# Minibinder contacts with ThiS

The target was thiamine biosynthesis protein ThiS from *Marinomonas piezotolerans*.

Target sequence: MIRKLLQDHYSKPFSKEHAMQLSVNDELIQSEHNLLGDLIETVVPREQRVAVAVNQQIVPRSQWSKHVLKDNDRIDIFESIAGG

Starting binder: QPAPPPPSPAELRDVLAEAMDIFPYNIRRMLRQALRAPPPPPPKKKKKKRKRRRRRLRRLLRRMFRGLPPRDRRRLLRMLEILFNQMEQYLNQ

Predicted complex (target, then binder):
């Protein structure tokens, strides 16, 4: 699910200016968002429960709106493991 | 540059709660039980106790992963690796 949203959002040819390179679930993307919370809103459906790690550190949900992303950050988004 | 400060107890609690939330209930129960291993008697050999705990955890992980597709299994292992590393940072003061 998250992989498809990444492809839908970030695979289009568009301007590369002012974008940072991020690794999200082992896929390189160009993102214009510098806050973790904004990135998550873009790639994760609103009702999907996820855990998020940046550079091998889980970032609690209360910190997402304040977490500033850096170029080449590694982001792991883990969806809830449920049937369907 | 100095190392980043270790997480606070409240941050670690939030991290643990968020990590556990992505597992189904039966798996969360098994993992919680494995992480809270029964209080040991004062052991003479900590290394042997760590081996038993690791074997018990490995057995539980095999049960958790039994019906999961390989992609889900890989992602679960990655989550657990991150969680355990973060917990080690906390325990190192």
């Amino acid at each position: 699910m998250i992989r498809k949203l990444l492809q839908d959002h970030y695979s289009k040819p568009f301007s590369k200016e002012h974008a940072m390179q991020l690794s999200v679930n082992d896929e390189l993307i160009q993102s214009e968002h510098n806050l973790l919370g904004d990135l998550i809103e873009t790639v994760v459906p609103r009702e999907q429960r996820v855990a998020v790690a940046v550079n091998q550190q889980i970032v609690p949900r209360s910190q997402w709106s304040k977490h500033v992303l850096k170029d080449n950050d590694r982001i792991d988004i883990f969806e809830s493991i449920a049937g369907g | 540059q100095p190392a980043p400060p270790p997480p606070s107890p409240a941050e670690l609690r939030d991290v643990l709660a968020e990590a556990m939330d992505i597992f189904p209930y039966n798996i969360r129960r098994m993992l919680r039980q494995a992480l809270r291993a029964p209080p040991p008697p004062p052991p003479k050999k900590k290394k042997k106790k760590r081996k038993r705990r690791r074997r018990r955890l490995r057995r539980l992980l095999r049960r958790m992963f039994r019906g999961l597709p390989p992609r889900d299994r890989r992602r679960l292992l990655r989550m657990l690796e991150i969680l355990f590393n973060q917990m080690e940072q906390y325990l190192n003061q």

All structures here were modelled, and every statement about binding is a prediction from those models, not a measurement.

## Helices 1 and 4

The first step changed the binder with Val15→Leu, Asp21→Gln and Met79→Arg, and the result was predicted to bind far worse, with no reliable pose. Val15 had rested on target Ile58 and Pro60, Asp21 had paired with target Arg49, and Met79 had lain against target Ile58 and Phe78. Placing a charge on that hydrophobic patch was a plausible cause, though untested alone. The starting design remained the current lead.

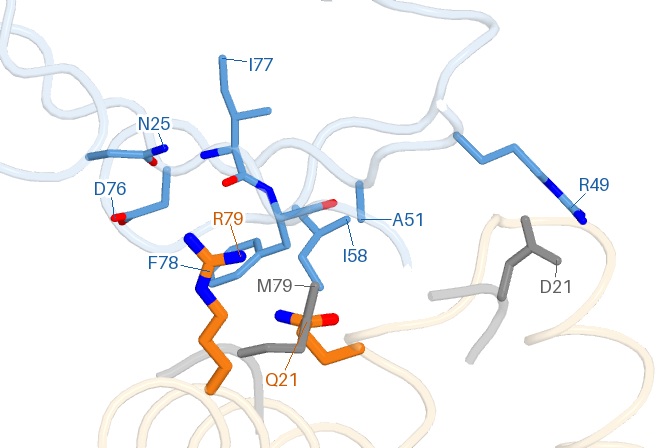
Met79→Arg and Asp21→Gln overlaid on the earlier pose near target Arg49, Ile58 and Phe78, with old side chains gray, new ones orange and target residues blue. The close-ups each come from a single predicted structure, whose polar contacts are dashed; the description keeps to bonds found in a majority of the models.

Val15→Ile with Arg75→Ser was predicted to be harmless but no improvement, and was not kept. Isoleucine preserved valine's contacts. Serine gave up hydrogen bonds to target Asn25 and the Ile77 backbone and only grazed target Phe78, suggesting those bonds were dispensable.

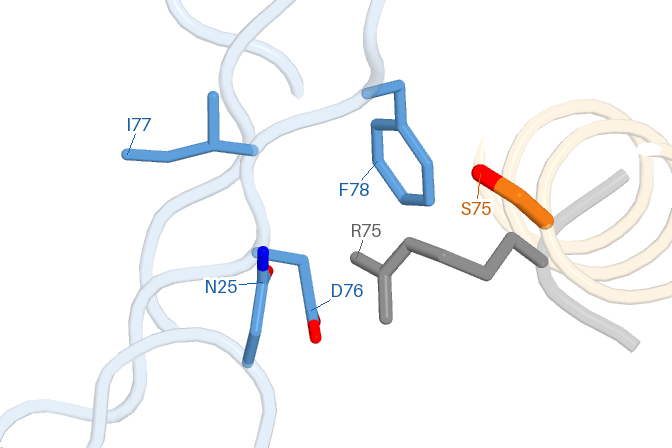
Arg75→Ser beside target Asn25, Ile77 and Phe78.

Next came Pro24→Val, Leu83→Ile and Asn85→Ser, which were expected to hurt and were dropped. No dependable pose emerged. Pro24, in a binder loop, had leaned on target Ile81, and Leu83 on target Ile58, while Asn85 had hardly reached target Gln56. Both replacements at the packing sites stayed hydrophobic, so shape or backbone preference may have mattered.

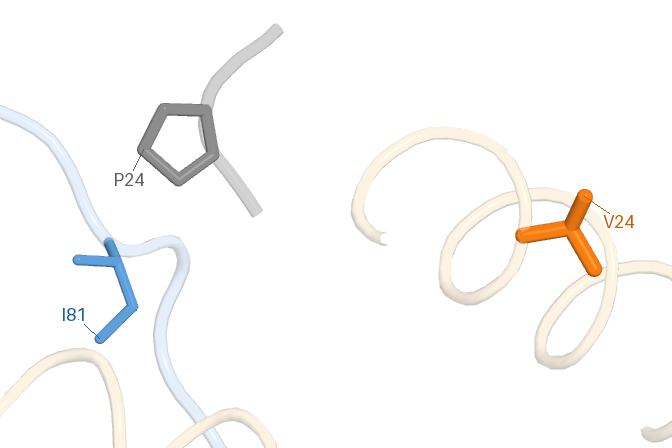
Pro24→Val overlaid on the earlier pose beside target Ile81.

With Asp21→Ala, Phe84→Leu and Gln89→Arg, predicted binding stayed about level, and the current lead stood. Alanine traded the salt bridge with target Arg49 for simple packing and a backbone hydrogen bond to target Ser80. Arg89 lost glutamine's hydrogen bond to target Gln57, and binder position 84 had no lasting contact either way. Neither lost interaction appeared essential.

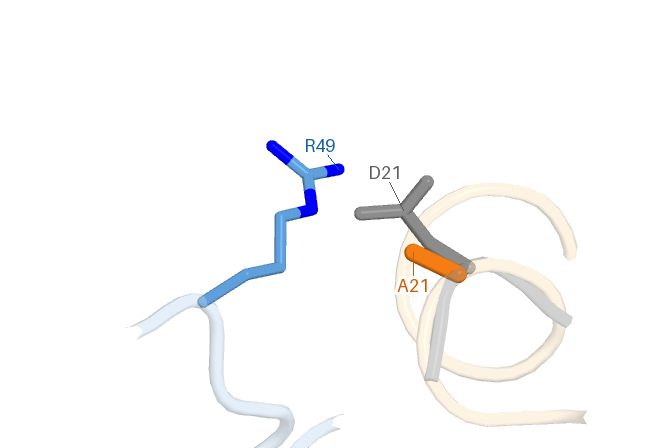
Asp21→Ala beside target Arg49.

## Around target Ile58 and Pro60

Glu18→Trp and Gln86→Leu together were predicted to be very harmful and were discarded. The model could not place this binder reliably. Glu18 had lain along target Pro60 and Arg61, and Gln86 along target Gln57 and Ile58. Each had also hydrogen-bonded to the target backbone, at Arg61 and Ile58 respectively, and the hydrophobic replacements probably could not reproduce those bonds.

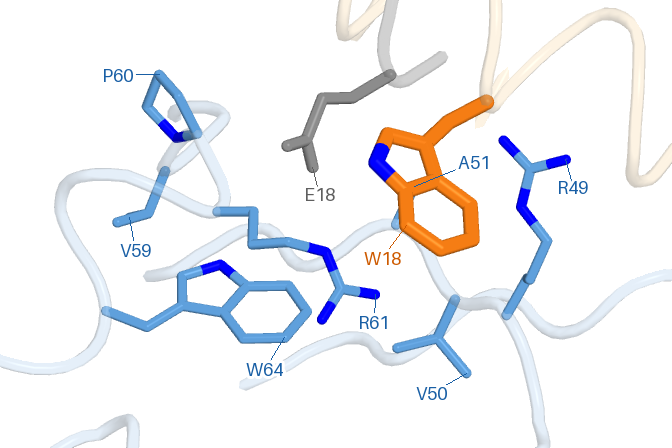
Glu18→Trp near target Pro60, Arg61 and Trp64.

The step combining Asp14→Glu, Lys46→Pro and Met79→Leu was predicted to bind far better and became the current lead. Glu14 still touched target Pro60, and its longer side chain added hydrogen bonds to the side chain and backbone of target Ser62. Leu79 kept target Phe78 but left Ile58 in this model, and binder position 46 stayed off the interface. Elsewhere, binder Asp21 gained a backbone bond to target Ser80, and binder Ile82 lost touch with target Gln57. Glutamate's reach offered an explanation, but no change was isolated.

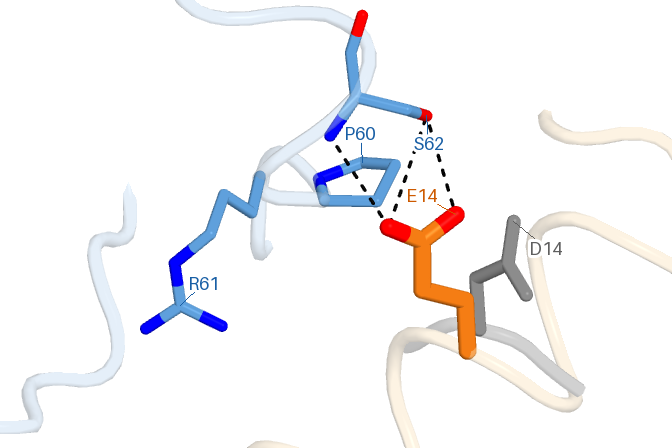
Asp14→Glu beside target Pro60, Arg61 and Ser62.

## Helix 3 and the helix contacts

Phe65→Met alone was expected to help, and it joined the current lead. Neither side chain at this helix 3 position made steady contact with the target, so the contacts did not explain the gain.

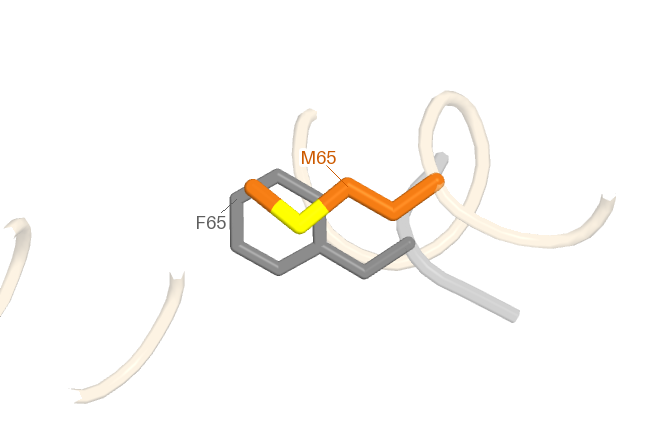
Phe65→Met, with no target residue near enough to draw.

Glu11→Lys with the reversion Leu79→Met was predicted to bind worse and was set aside. Lysine replaced a hydrogen bond to target Gln63 with packing on target Pro60. Methionine touched target Ile58 and Phe78, as leucine by then did too. Binder Glu14 lost its bond to the target Ser62 backbone, and binder Ile22 slipped off target Val50 and Ala51, suggesting that helix 1 sat less snugly.

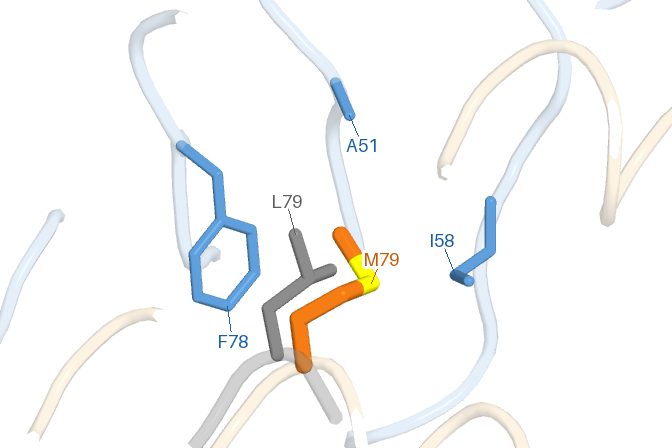
Leu79→Met beside target Ala51, Ile58 and Phe78.

## Around target Phe78 and Ile81

The changes Glu14→Leu, Ile22→Asn and Pro24→Lys were expected to hurt badly, gave no trustworthy pose and were not kept. Ile22 had nestled among target Val50, Ala51, Phe78, Glu79 and Ser80, with a backbone-to-backbone hydrogen bond to target Ile81. Polar asparagine probably suited that site poorly. However, leucine also could not make Glu14's hydrogen bonds, and lysine replaced the proline resting on target Ile81.

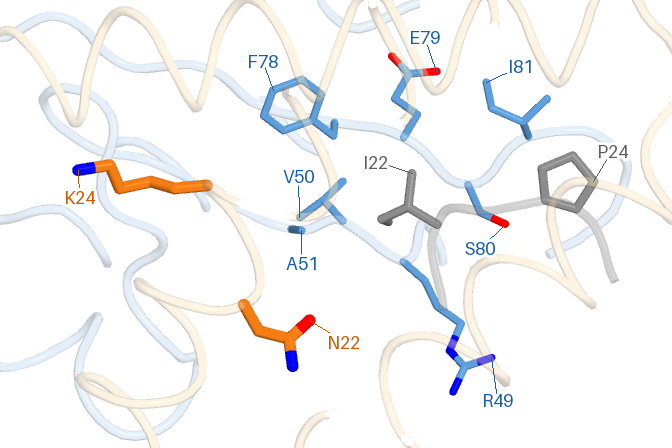
Ile22→Asn and Pro24→Lys overlaid on the earlier pose near target Val50, Ala51, Phe78 and Ile81.

A binder carrying Pro24→Phe and Leu79→Ile was predicted to bind much worse, so the current lead stayed. No credible pose was found. Phenylalanine would add bulk beside target Ile81 and remove proline's constraint on the loop. Isoleucine, branched near the backbone, might fit target Ile58 and Phe78 less well than leucine. Either could have been responsible.

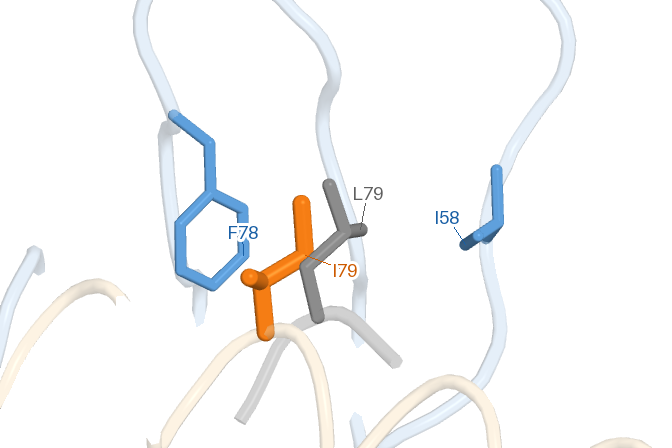
Leu79→Ile beside target Ile58 and Phe78.

Pro4→Ala, Glu18→Arg and Ile22→Ser were predicted to be strongly harmful, lacked a settled pose and were dropped. Pro4 had touched target Gln57. Arginine at binder position 18 would bring positive charge toward target Arg61, and small, polar serine would likely leave much of Ile22's site empty.

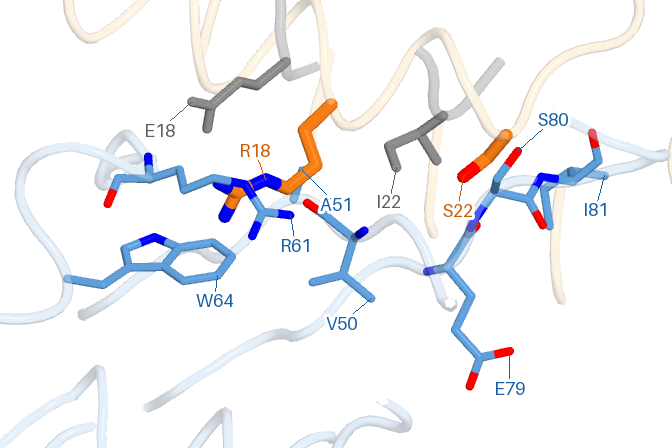
Ile22→Ser and Glu18→Arg overlaid on the earlier pose near target Val50, Ala51, Arg61 and Ile81.

## Target Arg49, Gln57 and their neighbours

Pro7→Ile with Asp21→Ala was predicted to be helpful and became the current lead. Binder position 7 made no persistent target contact before or after. Alanine gave up the salt bridge to target Arg49 and the backbone bond to target Ser80, only brushing both, and binder Leu79 lost contact with target Ile58. These losses did not explain the gain. Alanine's preference for helices may have contributed, though the earlier step containing it had come out level.

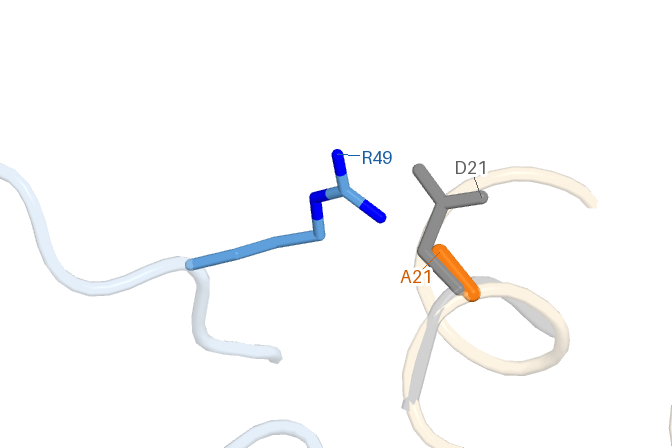
Asp21→Ala next to target Arg49.

Val15→Ile, Asp72→Gln and Gln89→Lys were expected to make little difference and were not adopted. Ile15 kept target Ile58 and Pro60, Gln72 kept target Ile81, and Lys89 lost the hydrogen bond to target Gln57. Binder Glu11 gained a bond to target Gln63, while binder Ile22 lost its backbone bond to target Ile81 and binder Arg71 approached the like-charged target Arg3. Gains and losses may have cancelled.

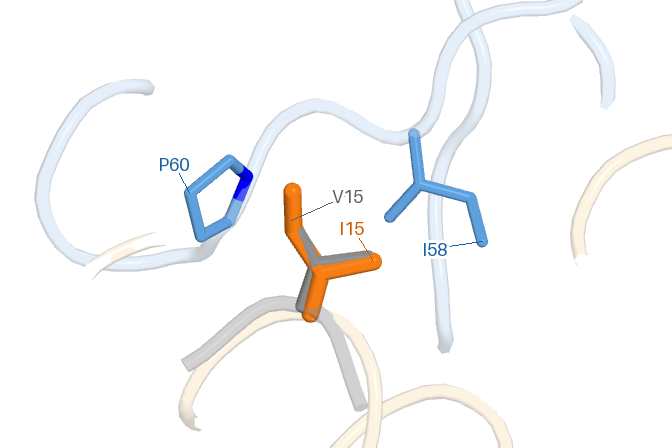
Val15→Ile beside target Ile58 and Pro60.

After Ala21→Glu, Leu83→Pro and Gln86→Asn, the binder was predicted to bind far worse and was discarded. It had no reliable pose to show whether glutamate reached target Arg49. Proline probably disrupted helix 4 where Leu83 had met target Ile58, and asparagine may have been too short for Gln86's bond to that residue's backbone.

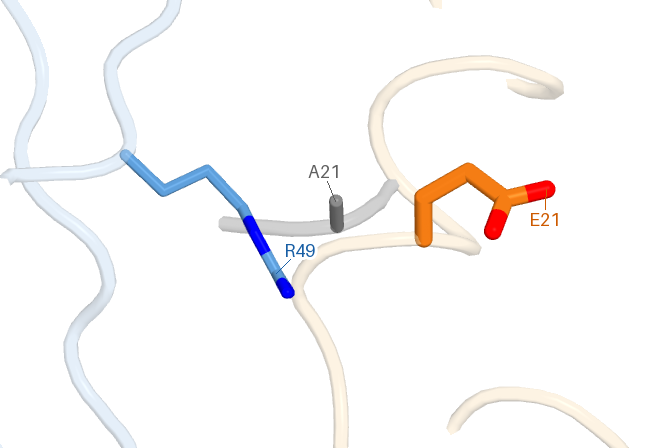
Ala21→Glu overlaid on the earlier pose beside target Arg49.

The single change Glu18→Leu was expected to hurt greatly, left no convincing pose and was not kept. Leucine could in principle pack on target Pro60 but could not accept a hydrogen bond from the target Arg61 backbone. Losing that acceptor also fitted the tryptophan and arginine results.

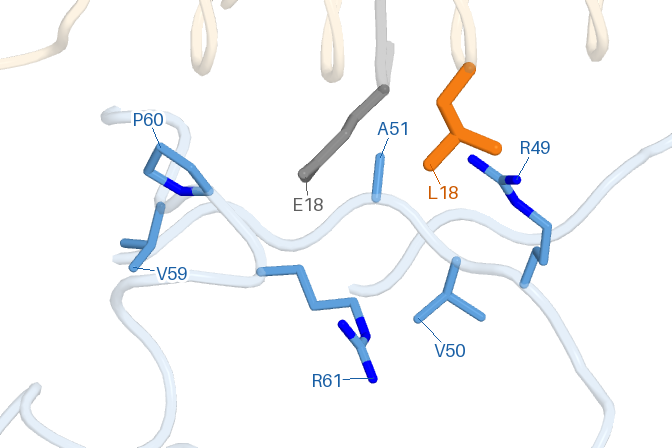
Glu18→Leu near target Val59, Pro60 and Arg61.

Pro4→Leu was predicted to be harmless, with no clear benefit, and the current lead was retained. From the binder's N-terminal loop, leucine packed against target Gln57, which proline had only skimmed. Binder Glu14 meanwhile lost its bond to the target Ser62 backbone, perhaps offsetting the added contact.

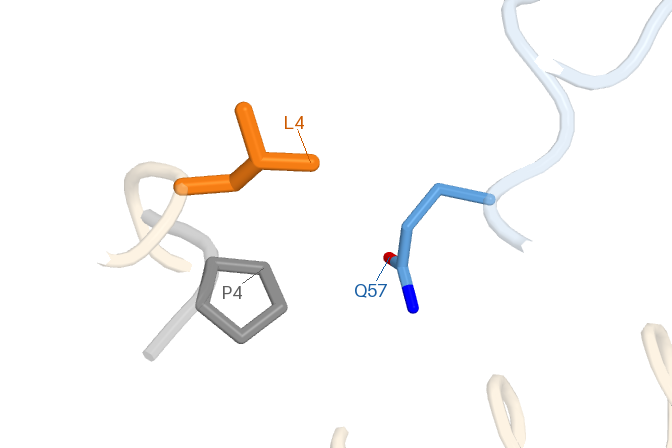
Pro4→Leu beside target Gln57.

## What the target wants

The best design carried Pro7→Ile, Asp14→Glu, Asp21→Ala, Lys46→Pro, Phe65→Met and Met79→Leu. It had a confidently modelled interface and was predicted to bind far better than the start.

Final binder: QPAPPPISPAELREVLAEAMAIFPYNIRRMLRQALRAPPPPPPKKPKKKRKRRRRRLRRLLRRMMRGLPPRDRRRLLRLLEILFNQMEQYLNQ

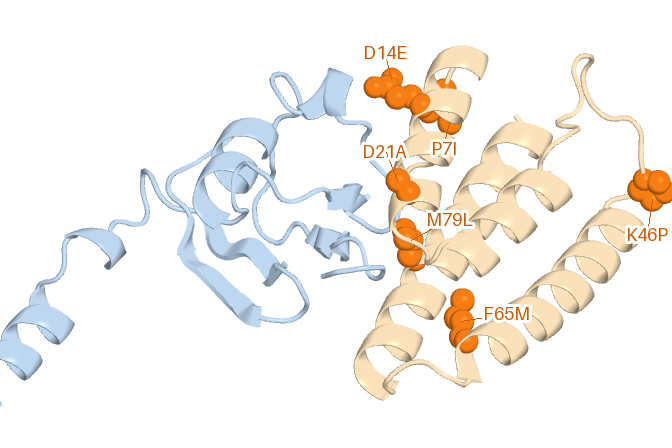
The final complex, with the target pale blue, the binder pale orange and side chains differing from the start as orange spheres.

The predictions favored hydrophobic binder residues across the target's Ala51, Ile58, Pro60, Phe78 and Ile81: valine or isoleucine at 15, Ile22, Pro24, Leu76, Leu79, Ile82 and Leu83. Around these they favored polar side chains able to reach the target backbone, with Glu18 at target Arg61, Glu14 at target Ser62 and Gln86 at target Ile58. Only Glu18's importance was shown by a single change. Binder Leu76 and Ile82 were never varied, nor was Arg78, which formed salt bridges with target Asp26 and Asp76.

Binder positions 4, 72, 75 and 89 appeared tolerant, and alanine served at 21 without a salt bridge. The predictions argued most clearly against replacing Glu18. From combined changes, they also disfavored polar residues at 22, replacing Pro24 or Gln86, arginine or isoleucine at 79, and proline or isoleucine at 83.